Side-chain preferences of an antibody Fv against a GntR-type helix-turn-helix protein

A surface that mixes charged side chains with small nonpolar patches poses a problem of fit: a binder must cover the patches while leaving each nearby charge either a partner or access to water. The site considered here, on an HTH gntR-type domain-containing protein from Actinomycetes, spreads such a mixture over helices and loops.

Target sequence: MVERTGRAGYLQIADDLRERIRTGEMAPGSPLPSTARLAETYEVSLGVVKMAVGILRTEGLVVGQQGKGVFVREGAAPEPSGTSEDPLTEIRAALREQSRRIERLEATVAELGGRSASAKK

Starting Fv: VH: EVQLVQSGAEVKKPGESLKISCKGSGYIFFIYYIGWVRQMPGKGLEWMGDIFPKKSTTTYSEKFKVQVTISADKSISTAYLQWSSLKASDTAMYYCARLHIGPMDPSLKWFQYWGQGTLVTVSS VL: DIVMTQTPLSLSVTPGQPASISCRSSQSLVNSNGNNNLHWYLQKPGQSPQLLIYKASSRAWGVPDRFSGSGSGTDFTLKISRVEAEDVGVYYCSQHLDGRATFGQGTKVEIK

Backbone model:
Amino acid sequence: MVERTGRAGYLQIADDLRERIRTGEMAPGSPLPSTARLAETYEVSLGVVKMAVGILRTEGLVVGQQGKGVFVREGAAPEPSGTSEDPLTEIRAALREQSRRIERLEATVAELGGRSASAKK
Amino acid sequence: EVQLVQSGAEVKKPGESLKISCKGSGYIFFIYYIGWVRQMPGKGLEWMGDIFPKKSTTTYSEKFKVQVTISADKSISTAYLQWSSLKASDTAMYYCARLHIGPMDPSLKWFQYWGQGTLVTVSS
Amino acid sequence: DIVMTQTPLSLSVTPGQPASISCRSSQSLVNSNGNNNLHWYLQKPGQSPQLLIYKASSRAWGVPDRFSGSGSGTDFTLKISRVEAEDVGVYYCSQHLDGRATFGQGTKVEIK
Repeated sequence: MVERTGRAGYLQIADDLRERIRTGEMAPGSPLPSTARLAETYEVSLGVVKMAVGILRTEGLVVGQQGKGVFVREGAAPEPSGTSEDPLTEIRAALREQSRRIERLEATVAELGGRSASAKK
Repeated sequence: EVQLVQSGAEVKKPGESLKISCKGSGYIFFIYYIGWVRQMPGKGLEWMGDIFPKKSTTTYSEKFKVQVTISADKSISTAYLQWSSLKASDTAMYYCARLHIGPMDPSLKWFQYWGQGTLVTVSS
Repeated sequence: DIVMTQTPLSLSVTPGQPASISCRSSQSLVNSNGNNNLHWYLQKPGQSPQLLIYKASSRAWGVPDRFSGSGSGTDFTLKISRVEAEDVGVYYCSQHLDGRATFGQGTKVEIK
């Protein structure tokens, strides 16, 4: 029986691995389990695991060592991961950005249409 | 965020059955052990057993082995602790906890996240 | 079962002073990978237990550095360098070697 969470598999796996690094299960300098071992653990394809590990590499949490596998980066001290998975937080950030864009546009329109009403009368 | 939310307090009579729940969220439920810990009023912590939902594999404390059943439903991310016939001595607080599982050292386990507890009172 | 023995069972400490709690196991807690399977938990009044120290000496996320764990094999110590009011509660050592867990009796820490 396969358990699916409904969220993109590689994102969930990346989140799980990030937590293990944050909590100290995977100490700095220690190896990650092989791609095959991770695929078995999470019940996903090798490709999904590679995508998840790729995210961690991009974030600077892990590093590949040629011929030796993937390791937790020395000095990895991940921040609490409360912002990347919270859709409400993402929506709020987007709303704030749109509000800033609207403010800029309103200011521009005011300048264009409301050129100095205080000009000499 | 990882959360374990347990079912509410129960007041029962001796001989009644009971099934209490522990719902996990914010993580991949089926790959982590869920353990159950009893705390009798004014007493310390006692491990009752745990379950690995991926394989439905349970391990019980010898003390609790024939007294309770531990189970899980992966489809709703929920673990259960169940009695077929409660006794007054079952009055206690019951915690669920997510055990850390290390892919590099699977014999190394600890109770990383805890539920809020379910108070079970059994009295005539 | 592996028996876990804590001493003292109760400790009354002046704020700002150090505290030390001992935990002894009936057999070695070192697993085949060389890790000490000894963990410390705090249960504050009216709360669920929370993880403080894992693998004898590693602090859990968010645990202040005034908490430190040491020891190996069968003898372990939890130290609080300067006890604060928020540190009151019952401290438990625990092992989970070979898939079966046991807890110490608990050490109640109070402020005097």

Numbering is sequential along each chain, and binder residues are labelled heavy-chain or light-chain. All structures and effects come from comparing computed models, and none is measured. Each round mutates the running best, initially the starting Fv.

Round 1 combines heavy-chain Y32P+G102I+Q112H. The tyrosine, in CDR-H1, lies against target D16 and R20 and hydrogen-bonds to both, while the two CDR-H3 residues only graze the target. With these mutations, predicted association deteriorates sharply. No reliable pose emerges. Loss of the tyrosine contacts is a plausible cause, but the three effects cannot be separated.

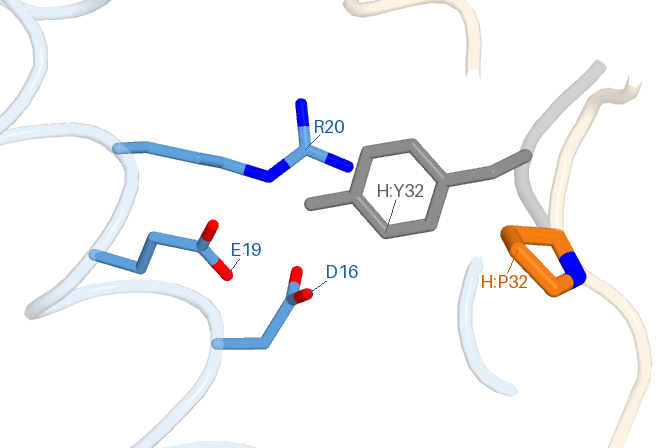
Heavy-chain Y32P laid onto the earlier pose, with the old side chain gray, the new one orange, and target D16, E19 and R20 blue. In every panel, a dashed line is a polar contact in that particular model; the description keeps to bonds found in a majority of the models.

Round 2 makes heavy-chain I28S in CDR-H1, where isoleucine rests on target Q12, I13 and Y42. After this mutation, the binder is expected to lose affinity relative to the running best. The variant cannot be placed with confidence, though serine is probably too small and polar to cover this patch.

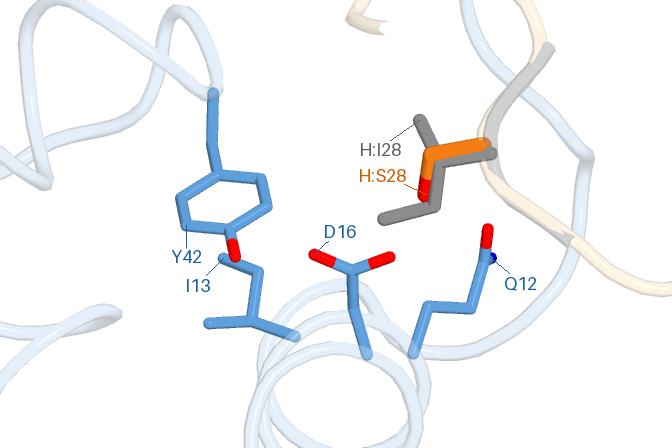
Heavy-chain I28S laid onto the earlier pose, beside target Q12, I13, D16 and Y42.

Round 3 makes heavy-chain P103V, replacing a CDR-H3 proline that contacts target E25, M26 and P33. Relative to the running best, modelled complex formation seems about the same, and proline stays. Valine meets target R20, E25 and P33, and its backbone hydrogen-bonds to E25, which suggests an even exchange of contacts.

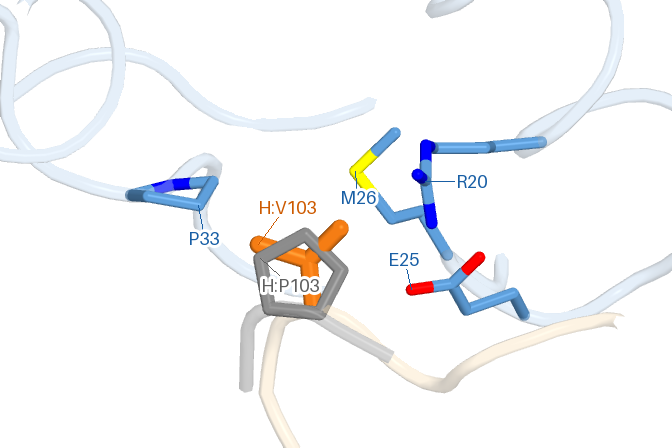
Heavy-chain P103V with target R20, E25, M26 and P33.

Round 4 makes heavy-chain I31V, shortening a CDR-H1 side chain that sits against target T41 and Y42. With valine in place, the binder is predicted to outperform the running best, and the mutation is kept. Valine holds both contacts. Heavy-chain I28 now reaches target V2, and heavy-chain K54 gains a salt bridge to target E40 while trading its hydrogen bond to T41 for packing. One carbon fewer may let the neighbors settle more closely.

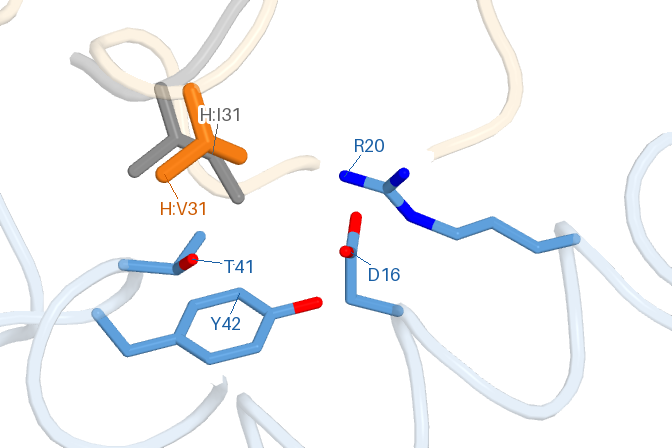
Heavy-chain I31V with target D16, R20, T41 and Y42.

Round 5 makes heavy-chain I101N in CDR-H3, where isoleucine now only brushes target R20 and E25. Computed binding improves, and the mutation is carried forward. The new residue hydrogen-bonds to target R20 through its backbone, while heavy-chain Y32 loses its bond to that arginine. These contacts do not clearly explain the gain.

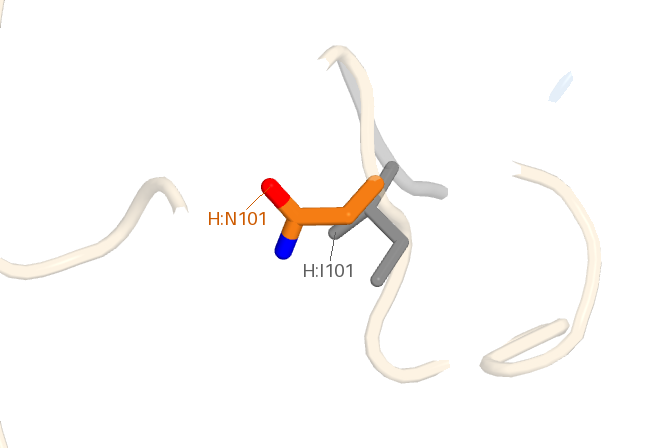
Heavy-chain I101N, with the old binder laid onto the new pose and no target residue near enough to draw.

Round 6 makes heavy-chain K54S in CDR-H2. The lysine forms a salt bridge with target E43, touches T41 and hydrogen-bonds to the backbone of E40. In this variant, predicted recognition of the target is poorer. Serine scarcely reaches target E43, the pose shifts, and heavy-chain R98 loses its salt bridge to target E19. This acidic edge appears to suit a long, positive side chain.

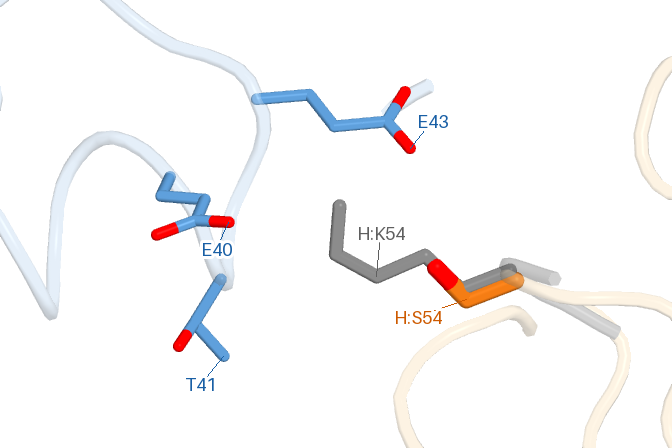
Heavy-chain K54S with target E40, T41 and E43.

Round 7 makes heavy-chain H100G, removing a CDR-H3 histidine that hydrogen-bonds to target T23 and E25. With glycine, modelled association improves, giving a new running best. Glycine itself makes little contact, but the binder moves: heavy-chain R98 switches its salt bridge from target E19 to E25, and heavy-chain I28 reaches target D16. Removing bulk probably allows a fit worth more than the lost bonds.

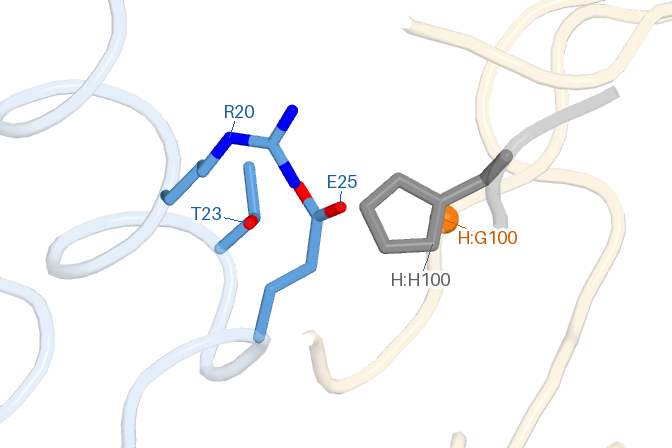
Heavy-chain H100G with target R20, T23 and E25.

Round 8 makes heavy-chain Y32N. The tyrosine hydrogen-bonds to target D16 and lies against both D16 and R20. After this mutation, a loss in affinity is predicted. Asparagine bonds to target R20 in a shifted pose but supplies none of the packing, suggesting that a polar group alone cannot replace the ring.

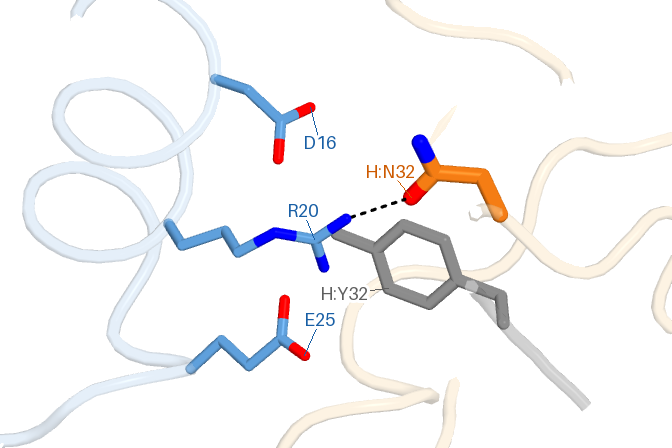
Heavy-chain Y32N with target D16, R20 and E25.

Round 9 makes heavy-chain I28F, where isoleucine now covers target Q12, I13, D16 and Y42. Relative to the running best, the mutation is predicted to strongly disfavor complex formation. Phenylalanine touches the same residues, but heavy-chain Q112 leaves target T23 and heavy-chain Y113 loses its hydrogen bond to target R22. The larger ring may disturb the fit elsewhere in the interface.

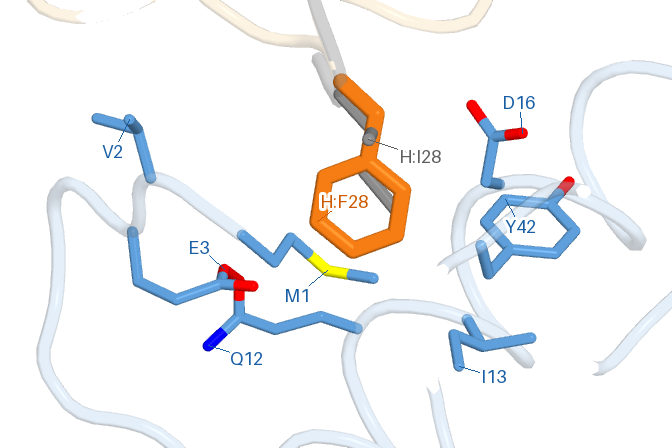
Heavy-chain I28F with target V2, Q12, I13, D16 and Y42.

Round 10 combines heavy-chain F30N+Y32P+M104F. The CDR-H1 phenylalanine contacts target Y42 and E43, the tyrosine D16 and R20, and the CDR-H3 methionine P31 and P33. With these in place, the binder is predicted to fall far below the running best. In an altered pose, asparagine meets target M1, proline hardly reaches R20, and the new phenylalanine spreads over R20, M26, P33, L38, T41 and Y42. That broad contact may fail to offset the CDR-H1 losses, although no mutation is isolated.

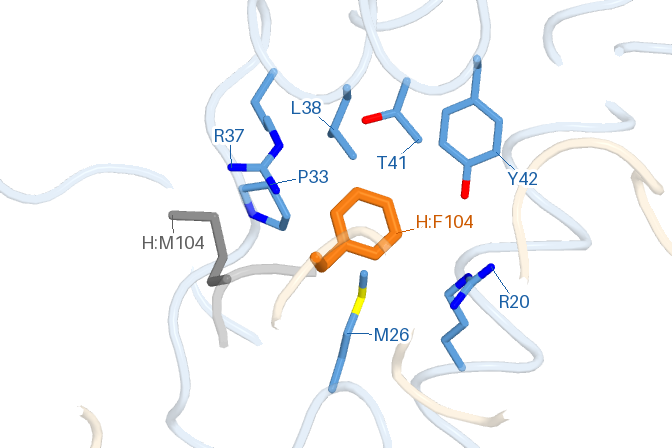
Heavy-chain M104F, with the old binder laid onto the new pose, near target R20, M26, P33, L38, T41 and Y42.

Round 11 combines heavy-chain I28N+F30L+V31L, changing three CDR-H1 residues that all lean on target Y42 and its surroundings. Computed binding is much weaker. The pose is too uncertain to assign contacts. A polar replacement for heavy-chain I28 may contribute, as in round 2, but the leucines cannot be judged separately.

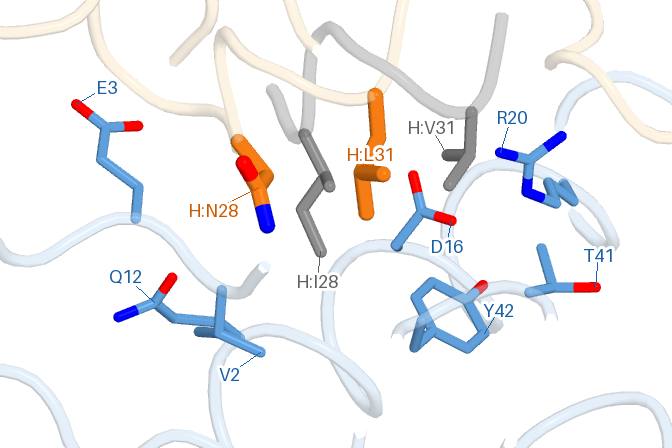
Heavy-chain I28N+V31L with target Q12, D16, R20, T41 and Y42.

Round 12 makes heavy-chain I28L, exchanging the isoleucine on target Q12, I13, D16 and Y42 for its isomer. In this variant, modelled recognition is poorer. Leucine loses target I13 and keeps the rest. Together with serine and phenylalanine, it implies that the patch selects for isoleucine's branching and size as well as its hydrophobicity.

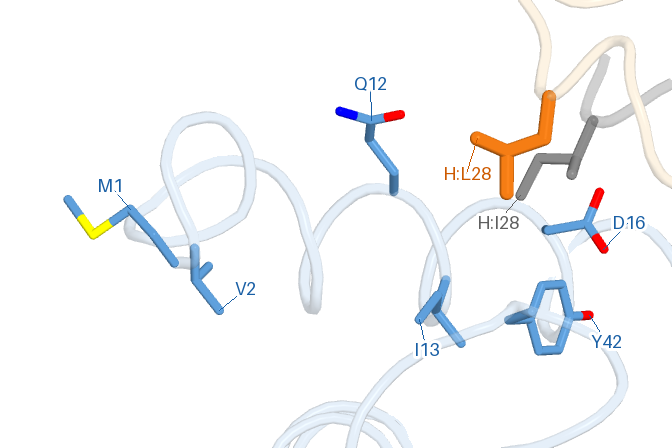
Heavy-chain I28L with target Q12, I13, D16 and Y42.

Round 13 makes heavy-chain G100R, where glycine only skims target E25. With arginine, predicted association deteriorates greatly. The new side chain forms a salt bridge with target E25, but the pose moves and heavy-chain R98 and N101 both lose their bonds to that glutamate. As with histidine, bulk here seems to cost more than its contacts return.

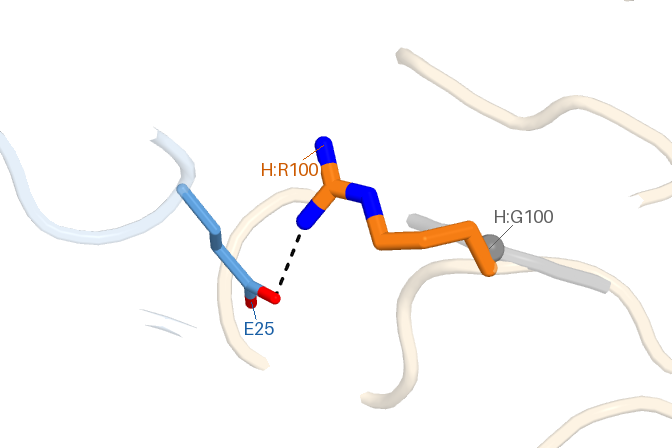
Heavy-chain G100R beside target E25, with the old binder laid onto the new pose.

Round 14 combines heavy-chain Y32D+Q112T with light-chain W61Y. The tyrosine engages target D16 and R20, the glutamine rests on T23, and the CDR-L2 tryptophan lies against R22. After these mutations, a large loss in affinity is expected. In a shifted pose, aspartate pairs with target R20 but sits near the like-charged E25, and heavy-chain R98 approaches target R20. The other new residues make only glancing contact. Repulsion and lost packing may both contribute.

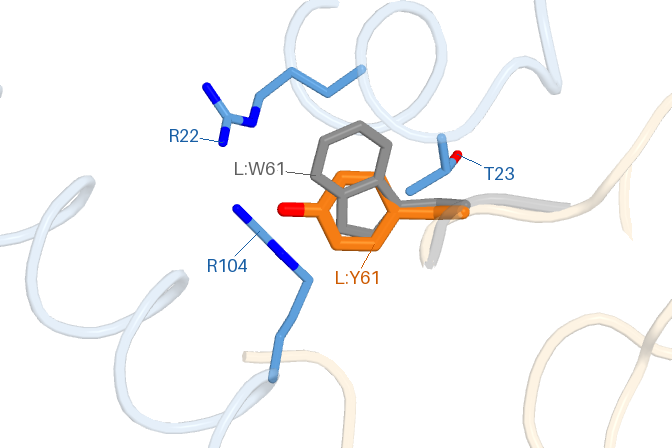
Light-chain W61Y, with the old binder laid onto the new pose, near target R22, T23 and R104.

Round 15 combines heavy-chain N101I+P103D with light-chain W61S. The asparagine's backbone bonds to target E25, the proline contacts M26 and P33, and the tryptophan covers R22. Relative to the running best, the set is predicted to favor complex formation, and all three are kept. The restored isoleucine retains the bond to target E25, aspartate adds a backbone-to-backbone bond with it, and serine hydrogen-bonds to R22. Heavy-chain V31 and Q112 gain bonds to target R20 and T23 respectively, and heavy-chain R98 returns to target E19. The richer polar network may explain the gain, which cannot be assigned to one mutation.

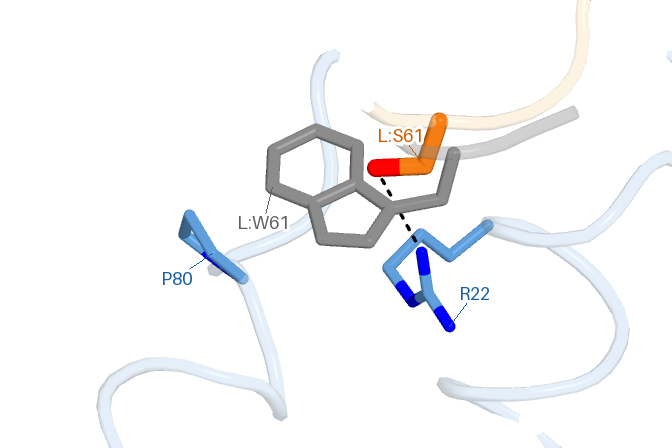
Light-chain W61S with target R22 and P80.

Round 16 makes heavy-chain W110D in CDR-H3, where tryptophan lies over target G24 and E25. With aspartate in place, the binder is predicted to underperform the running best by a wide margin. Aspartate finds no lasting contact, and the backbone bonds from heavy-chain V31 and D103 to the target disappear. The broad ring probably braces this region, whereas a short acid is poorly suited to a glutamate neighbor.

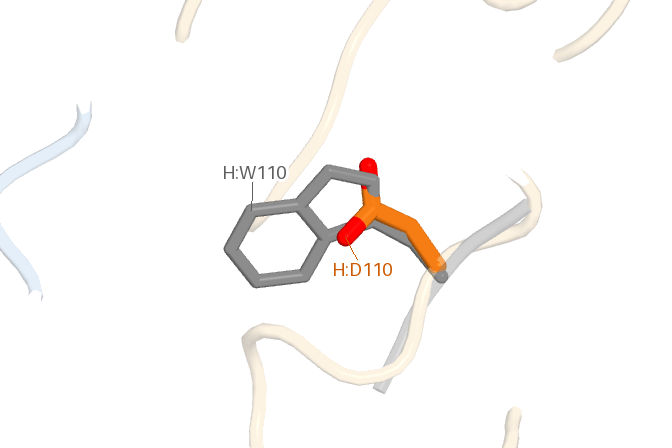
Heavy-chain W110D, with the old binder laid onto the new pose and no target residue within drawing range.

Round 17 combines heavy-chain F30M+D103I with light-chain Y54N. The phenylalanine touches target M1, V2, Y42 and E43, the aspartate's backbone bonds to E25, and the framework tyrosine contacts G24 and bonds to the T23 backbone. Computed binding is essentially unchanged, so the running best stands. Methionine keeps most of the packing, and isoleucine keeps the backbone bond while packing against target R20, E25, M26 and P33. Asparagine makes little contact, and heavy-chain K74 and Q112 lose polar links to the target. Gains and losses may cancel.

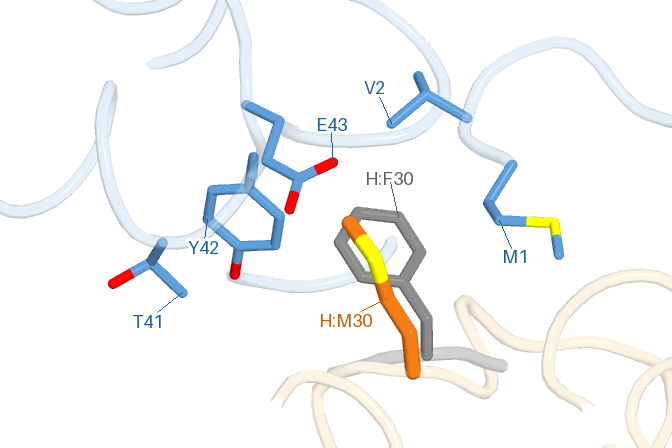
Heavy-chain F30M with target M1, V2, T41, Y42 and E43.

The overall best is the round 15 design, which differs from the start by heavy-chain I31V+H100G+P103D and light-chain W61S. Its predicted binding is far better than that of the starting Fv, and its interface is modelled with confidence.

Final Fv: VH: EVQLVQSGAEVKKPGESLKISCKGSGYIFFVYYIGWVRQMPGKGLEWMGDIFPKKSTTTYSEKFKVQVTISADKSISTAYLQWSSLKASDTAMYYCARLGIGDMDPSLKWFQYWGQGTLVTVSS VL: DIVMTQTPLSLSVTPGQPASISCRSSQSLVNSNGNNNLHWYLQKPGQSPQLLIYKASSRASGVPDRFSGSGSGTDFTLKISRVEAEDVGVYYCSQHLDGRATFGQGTKVEIK

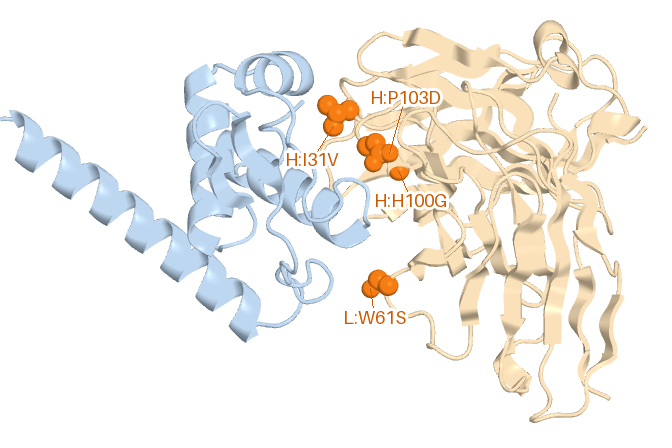
The final complex, with the target pale blue, the binder pale orange, and side chains that differ from the start as orange spheres.

The predictions favor a closely fitted nonpolar CDR-H1 around target Y42, with isoleucine at heavy-chain position 28, valine at 31 and a large hydrophobic residue at 30. They also favor two aromatic supports, heavy-chain Y32 against target D16 and R20 and heavy-chain W110 over target G24 and E25. Positive side chains meet the acidic regions: heavy-chain K54 pairs with target E40 and E43, and heavy-chain R98, which is never mutated, with target E19.

Near target E25, the models favor glycine at heavy-chain position 100 and backbone hydrogen bonds from 101 and 103, where side-chain identity seems less constrained. Light-chain S61 offers a hydrogen bond to target R22, though its benefit is not isolated. The predictions argue against reshaping heavy-chain I28, adding bulk at heavy-chain position 100, shortening heavy-chain K54 to serine, or exchanging either aromatic support for a small polar or acidic residue.